Researcher: The target is an inhibitor I9 domain-containing protein from Longimicrobium.

Target sequence: MADPGTPSYIVVFVDGTAPDAVVDALAAEHGFTPKHVFRNALQGFAAELAPEALDAVRRHPAVKYVEHDAPARVMGE

Starting antibody Fv, numbered sequentially along each chain: VH: QVQLQQPGTELVNPGASLKMSCKTSGYTFTSHDMHWVKQTPGQGLEWIGAIDPGYGFTSYSQKFKGKATLTTDTSSSTAYMQLSSLTSEDSAVYYCARDSEYGFDYWGQGTSVTVSS VL: QIVLTQSPSSLAVSVGEKVTLSCKSSQSLLEPYSKRNLLAWYQQKSGRSPKLLLHWASTRHSGVPDRFTGSGSGTDFTLTISSVKAEDLAVYYCQQILDNPLTFGGGTKLEIK

This is the structural model for those sequences.
């Protein structure tokens, strides 16, 4: 479990990425548990990421960008 | 035990709108997207779209944009699909189905919609 | 969109016979990062919802009997039932989960003589 106040992020992968395989590898290596894996409207995941994990995720070749996780909203395609 | 519960039948008038439910239990509702699928004898199984219940992201098949609207209520672990401006072509069985990396691993029993002529 | 073409559209066989059902995709379903073919097979019995049989083209879903096997890669996929039982009477659908819109094949109706 991350420390209190660990920020949550939405991590978006480059197009064509298999999100489950990449998320599983990153989670195992950096000790986080994804809150959700996105397969449909976009490819990626949401998770609380400590600074070390965030740095590793940002550098991963499959990662297109990372944003702070905001309150949920309805989004189109 | 994962369950997706749908009402069995809906009889509706042409031109009306219908909002149907898919009540879930046996898993964390926000951990999986929900898909909706239309089944007719002539078109088989057609993917309508998907909704991410935690973040509200949606994706629709182009054919169903403007026809279907997907929403969720996380407090009741229920997904909804609204069909607008109903015609006889909307008469079908509609399934909700849970997303997984394997495909749709759990399905509701389907709602049979009949639009009176 | 990715088009899946299933053949035959229907067939009738006797209990104990081997059947082979085809699903052909308009483009490769091999996902390059995971090396998985993102194709699922479903069984739908009359009056019931579809049931996931196989995922990743060839992996049996939990509880699915081993007489059901899947094969193929890229664009050509096969579901084989090694010795058909009466309970296998159903329509079988393939589905691709590689790219939106997600699409299904037209189905193969298996009847028992």
């Amino acid at each position: 479990m991350a420390d209190p106040g660990t920020p949550s992020y939405i991590v978006v992968f480059v197009d064509g990425t298999a999100p489950d395989a990449v998320v599983d590898a990153l989670a195992a290596e950096h000790g986080f548990t994804p809150k959700h894996v996105f397969r449909n409207a976009l490819q990626g995941f949401a998770a609380e990421l400590a600074p070390e994990a965030l740095d590793a995720v940002r550098r991963h070749p499959a990662v297109k960008y990372v944003e702070h996780d905001a309150p949920a909203r309805v989004m189109g395609e | 035990q994962v369950q997706l519960q749908q009402p069995g039948t809906e009889l509706v008038n042409p031109g009306a709108s219908l909002k149907m439910s898919c009540k879930t239990s046996g898993y964390t509702f926000t951990s999986h997207d929900m898909h909706w699928v239309k089944q007719t004898p002539g078109q088989g199984l057609e993917w309508i779209g998907a909704i991410d219940p935690g973040y509200g992201f949606t994706s629709y098949s182009q054919k169903f944009k403007g026809k279907a609207t997907l929403t969720t209520d996380t407090s009741s672990s229920t997904a909804y699909m609204q069909l607008s401006s109903l015609t006889s072509e909307d008469s079908a069985v509609y399934y909700c189905a849970r997303d997984s990396e394997y495909g749709f691993d759990y399905w509701g029993q389907g709602t049979s919609v009949t639009v009176s002529s | 969109q990715i088009v899946l073409t299933q053949s035959p559209s229907s067939l009738a066989v006797s209990v104990g016979e081997k059947v082979t059902l085809s699903c052909k995709s308009s483009q490769s379903l091999l996902e390059p990062y995971s090396k998985r073919n993102l194709l699922a097979w479903y069984q739908q019995k009359s009056g019931r919802s579809p049931k996931l049989l196989l995922h990743w083209a060839s992996t049996r879903h939990s509880g699915v009997p081993d007489r059901f096997t899947g094969s193929g890669s890229g664009t050509d996929f096969t579901l084989t039932i090694s010795s058909v039982k009466a309970e296998d009477l159903a329509v079988y659908y393939c589905q691709q989960i590689l790219d939106n819109p997600l699409t299904f094949g037209g189905g193969t109706k298996l009847e028992i003589k």

Modeller: Every structure and binding outcome discussed here is a computational prediction rather than a measurement.

Researcher: What does heavy-chain G56S do?

Modeller: It is predicted to be harmless, with no gain, so the starting design remains the template. The glycine in CDR-H2 only grazes target R73, and serine finds no lasting contact.

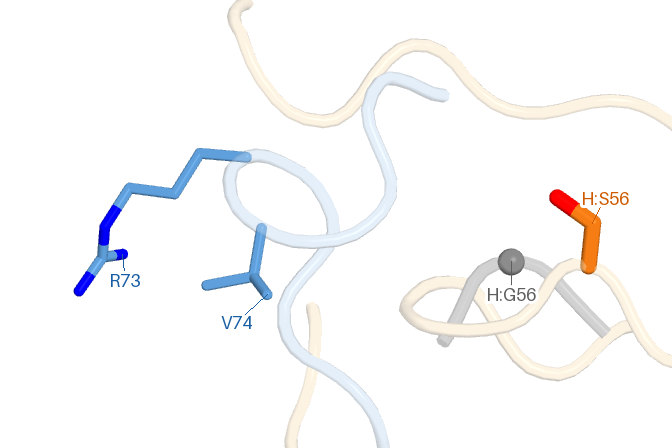
Heavy-chain G56S near target R73 and V74, with the old side chain gray, the new one orange and target residues blue. These views use one predicted model apiece and draw its polar contacts as dashes; some don't hold up in repeat predictions, and the text doesn't count them.

Researcher: How about heavy-chain S100T with light-chain P32K?

Modeller: This mutant scores level with the template and is not kept. Serine and threonine both just brush target R39, and light-chain position 32 has no stable contact either way. Nearby, light-chain Y33 trades target A21 for H60 and A62, and light-chain E31 gains a hydrogen bond to target A18's backbone, without net benefit.

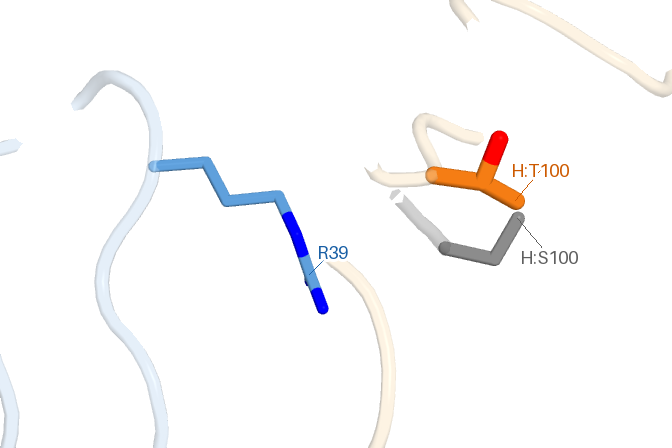
Heavy-chain S100T beside target R39.

Researcher: And heavy-chain S100T with light-chain I97S?

Modeller: The pair is predicted to be tolerated but no better, so the template stays. The threonine in CDR-H3 again only skims target R39, while neither isoleucine nor serine in CDR-L3 engages the target steadily.

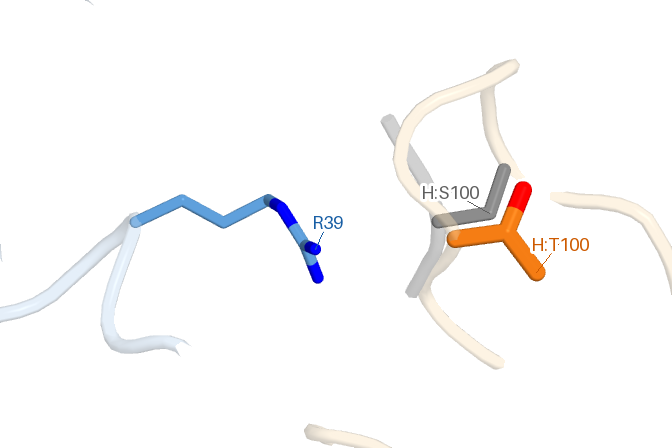
Target R39 and the heavy-chain S100T edit.

Researcher: What happens with heavy-chain D33K and G54R?

Modeller: They are predicted to be very damaging. In the template, heavy-chain D33 hydrogen-bonds to target H36 and N40, while G54 has no regular partner. The mutant cannot be placed reliably on the target. Losing those bonds or adding two long, positive side chains could be responsible.

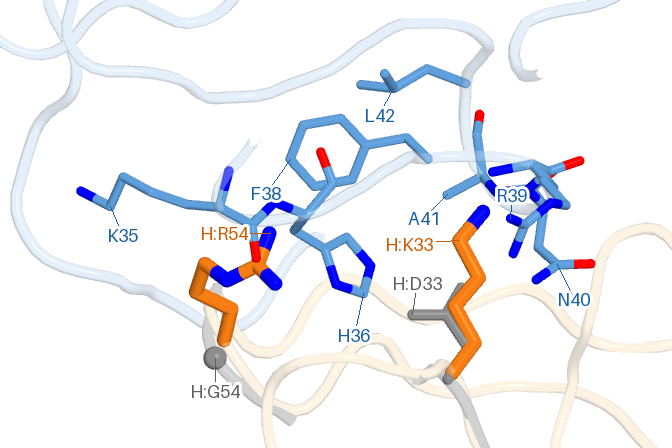
Heavy-chain D33K and G54R laid onto the template's pose, near target K35, H36, R39 and N40.

Researcher: What about heavy-chain Y55D with light-chain N100S?

Modeller: That mutant ranks far worse. Heavy-chain Y55 lies against target I10, F38, A46 and D69 and hydrogen-bonds to D69, while light-chain N100 bonds to target N40's backbone. The new pose is uncertain. Aspartate would plausibly suit this largely nonpolar patch and its acidic neighbour poorly, though the serine may contribute.

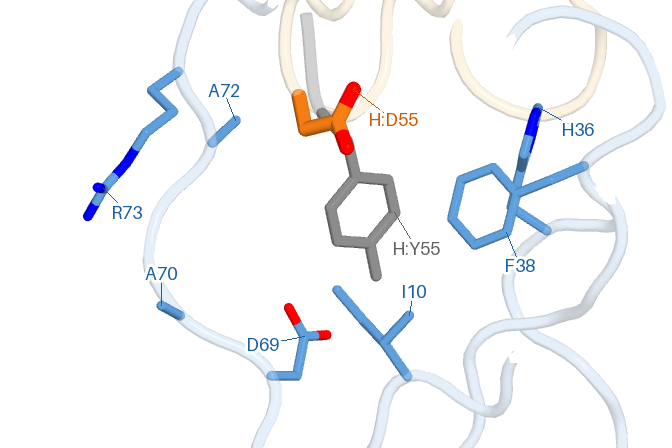
Heavy-chain Y55D superimposed on the template's pose, with target I10, F38 and D69.

Researcher: And heavy-chain Y55R with heavy-chain S100A?

Modeller: This combination is predicted to bind worse, again without a dependable pose. Arginine could in principle pair with target D69, but may not reproduce the tyrosine ring's fit against I10 and F38. Heavy-chain S100 hardly reaches target R39, so losing the ring is the likelier cause.

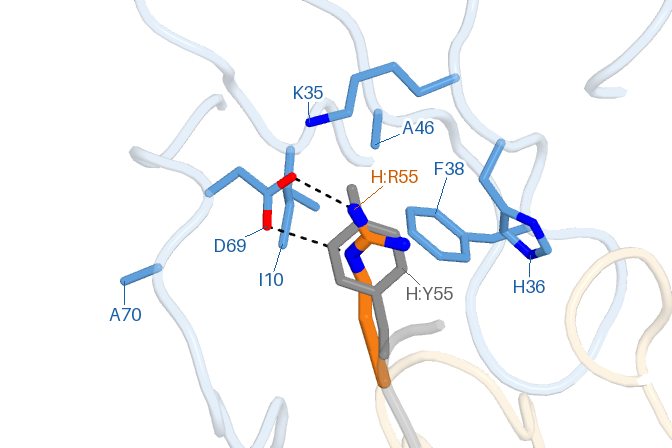
Heavy-chain Y55R among target I10, F38, A46 and D69.

Researcher: How does light-chain Y33W fare?

Modeller: It ranks about the same and is not adopted. The CDR-L1 tyrosine rests on target A21 and V22, and tryptophan on V22 and H60. This surface seems to accept either aromatic ring.

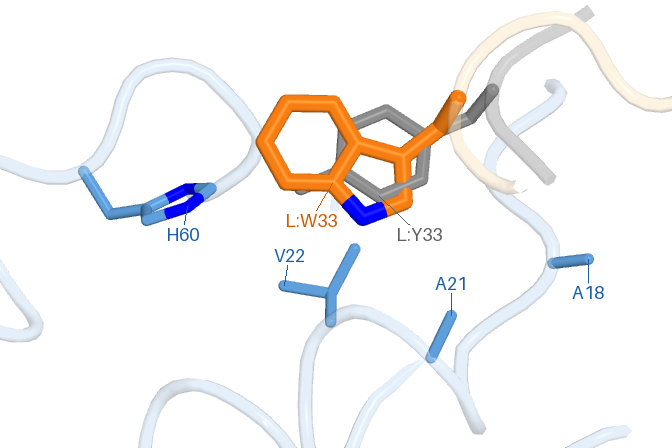
Light-chain Y33W with target A18, A21, V22 and H60.

Researcher: What does light-chain D99L do?

Modeller: It is predicted to bind far better and becomes the template. The CDR-L3 aspartate has no consistent contact, whereas leucine sits against target D15. Light-chain L98 also picks up target G16, and light-chain E31 picks up T17. Removing a negative charge near the acidic D15 may let the light chain settle against this loop.

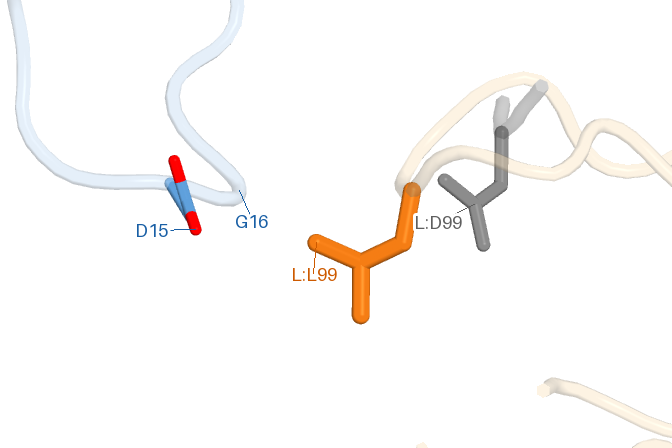
Light-chain D99L beside target D15 and G16.

Researcher: And light-chain Y33P on that template?

Modeller: It scores below the template. Here the tyrosine spans target V22, H60, P61 and A62, but proline meets only A18 and A21. The pose shifts: light-chain E31 leaves target T17, and heavy-chain E101 swaps target D20 for a salt bridge with R39. Proline probably lacks the reach of an aromatic ring, and may also reshape the loop.

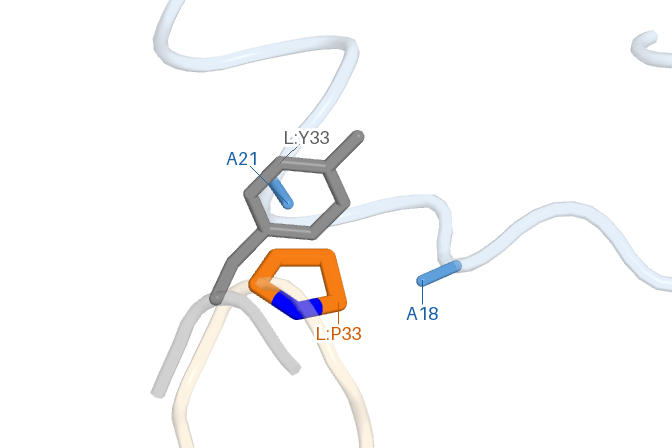
Light-chain Y33P near target A18 and A21, with the old binder laid onto the new pose.

Researcher: What comes of heavy-chain G54F with light-chain S34A?

Modeller: Together they are predicted to be helpful, and both enter the template. Glycine only grazes target V74, while phenylalanine packs against target H36. Light-chain position 34 stays in faint contact with target A18 and A21. Target N40 loses hydrogen bonds to heavy-chain D33 and H35 but gains one to light-chain N100. The added ring is a plausible explanation, though the two edits are not separated.

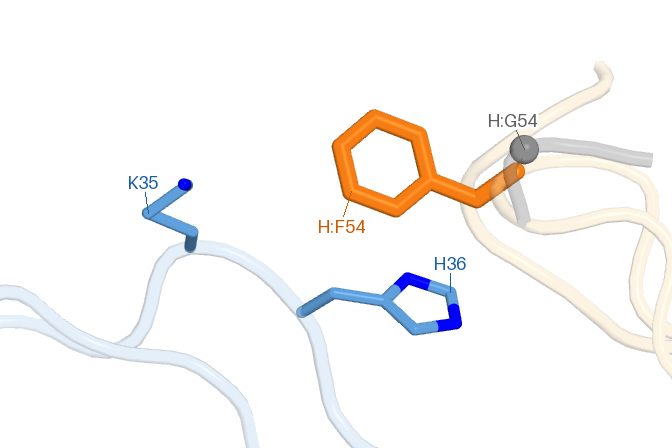
Heavy-chain G54F next to target K35 and H36.

Researcher: How about light-chain E31F and L99T?

Modeller: They are predicted to be very harmful. Phenylalanine keeps glutamate's contacts with target T17 and A18 and adds A21 and V22, but cannot make its hydrogen bond to A18's backbone. Threonine gives up leucine's contact with target D15 and scarcely meets G16. Light-chain Y33 also loses target P61. The extra nonpolar contact apparently fails to repay these losses.

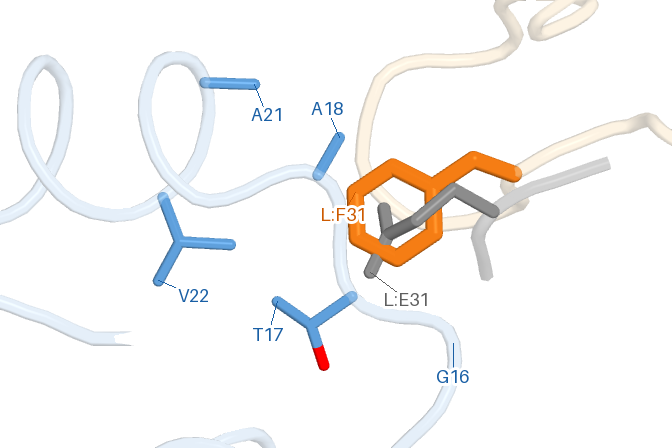
Light-chain E31F with target T17, A18, A21 and V22.

Researcher: What does heavy-chain F54R do alone?

Modeller: It ranks worse than the template. Like phenylalanine, arginine lies against target H36, and it adds packing and a backbone hydrogen bond at target K35. However, it brings its positive charge close to that lysine's, and repulsion may outweigh the gain. Light-chain Y33 also loses its bond to target P61's backbone.

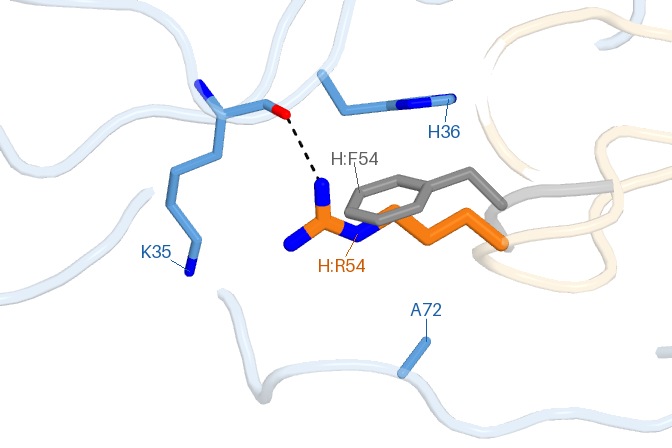
Heavy-chain F54R near target K35, H36 and A72.

Researcher: And light-chain E31Y with light-chain L98N?

Modeller: This mutant scores far below the template. The glutamate contacts target T17 and A18 and the leucine covers G16, so both edits alter the hold on one target loop. With no trustworthy pose for the mutant, the damage cannot be traced to particular new contacts.

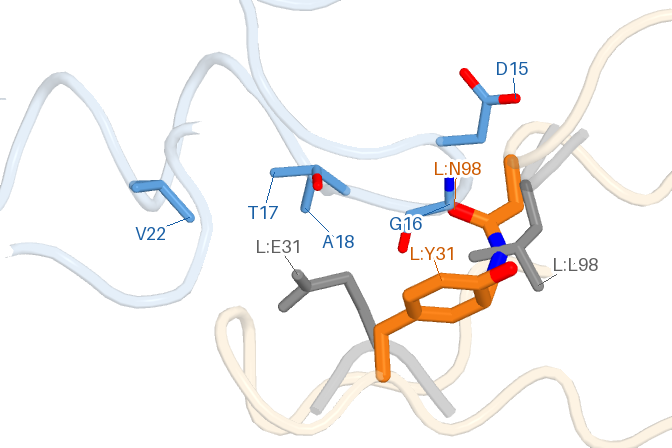
Light-chain E31Y and L98N laid onto the template's pose, beside target G16, T17 and A18.

Researcher: What about heavy-chain D99N with light-chain I97K?

Modeller: The pair is predicted to be advantageous and gives a new template. The contacts do not readily explain why. Asparagine gives up aspartate's salt bridge with target R39, and light-chain position 97 has no steady contact before or after. Heavy-chain F54 gains target F38, while light-chain N100 loses its bond to target N40's backbone.

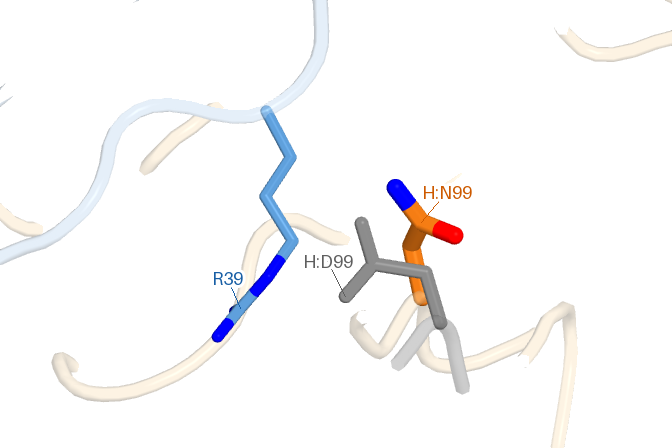
Heavy-chain D99N beside target R39.

Researcher: How do light-chain E31R and Y33F fare?

Modeller: They are predicted to bind far worse, and the mutant's placement is unresolved. In the template, the glutamate lies along target T17 and A18, and the tyrosine covers H60, P61 and A62, hydrogen-bonding to P61's backbone. Arginine reverses the charge and phenylalanine removes the hydroxyl. Since tryptophan is tolerated at light-chain 33 in the starting design, the arginine is the stronger suspect.

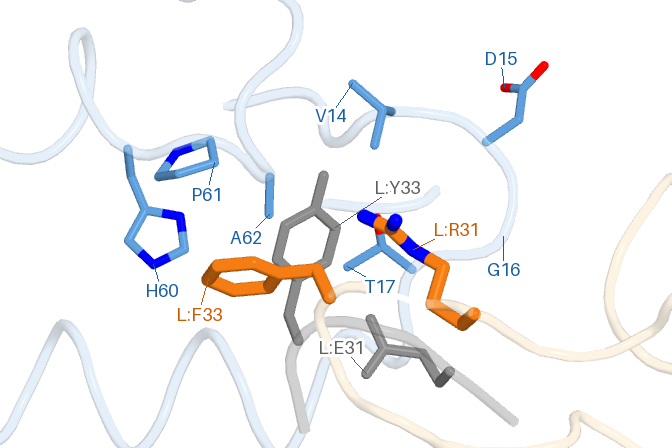
Light-chain Y33F and E31R with target T17, H60, P61 and A62.

Researcher: And heavy-chain F54R with heavy-chain E101Y?

Modeller: That mutant ranks far worse. Arginine keeps target H36 and bonds to K35's backbone, but loses phenylalanine's contact with F38. Tyrosine rests on target D20 as glutamate does, and removes a negative charge near D20 and D24, yet brings no rescue. F54R is already unfavorable alone, but on an earlier template, so the tyrosine's share is unclear.

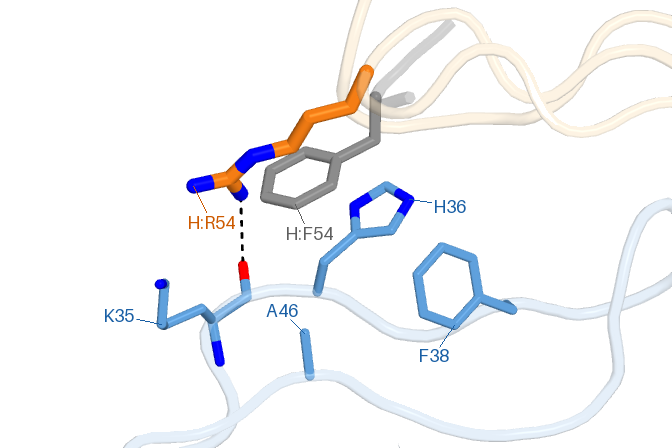
Heavy-chain F54R among target K35, H36, F38 and A46.

Researcher: Which design is best overall?

Modeller: The one carrying heavy-chain G54F and D99N with light-chain S34A, I97K and D99L. It is predicted to bind far better than the start, with a confidently modelled interface.

Its sequence is: VH: QVQLQQPGTELVNPGASLKMSCKTSGYTFTSHDMHWVKQTPGQGLEWIGAIDPFYGFTSYSQKFKGKATLTTDTSSSTAYMQLSSLTSEDSAVYYCARNSEYGFDYWGQGTSVTVSS VL: QIVLTQSPSSLAVSVGEKVTLSCKSSQSLLEPYAKRNLLAWYQQKSGRSPKLLLHWASTRHSGVPDRFTGSGSGTDFTLTISSVKAEDLAVYYCQQKLLNPLTFGGGTKLEIK

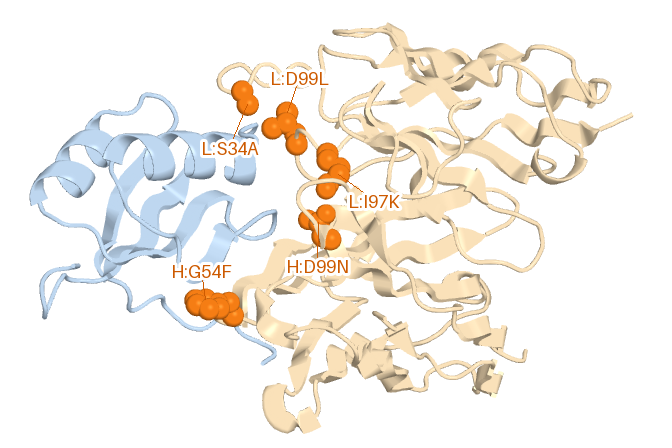
The whole final complex, with the target pale blue, the binder pale orange and side chains that differ from the start as orange spheres.

Researcher: What does this target want from a binder?

Modeller: The predictions favor aromatic rings at heavy-chain 54, 55 and 57, gathered around target F38 and reaching H36, I10 and L42. Hydrogen bonds support them: heavy-chain T30 and D52 to target H36, heavy-chain Y55 to target D69, and light-chain N100 to target N40.

On the light chain, they favor leucine over aspartate at 99, facing target D15, which is the clearest gain from a single edit. They also favor an aromatic ring at light-chain 33 against target H60 to A62, and keeping light-chain L98 and E31 along target G16 to A18, although those two are only ever replaced alongside another edit. The salt bridge to target R39 appears dispensable.

They argue against arginine at heavy-chain 54 near target K35, and proline at light-chain 33. Less certainly, because the evidence comes from paired edits, they disfavor charged residues at heavy-chain 55, lysine at heavy-chain 33, and aromatic or positive side chains at light-chain 31.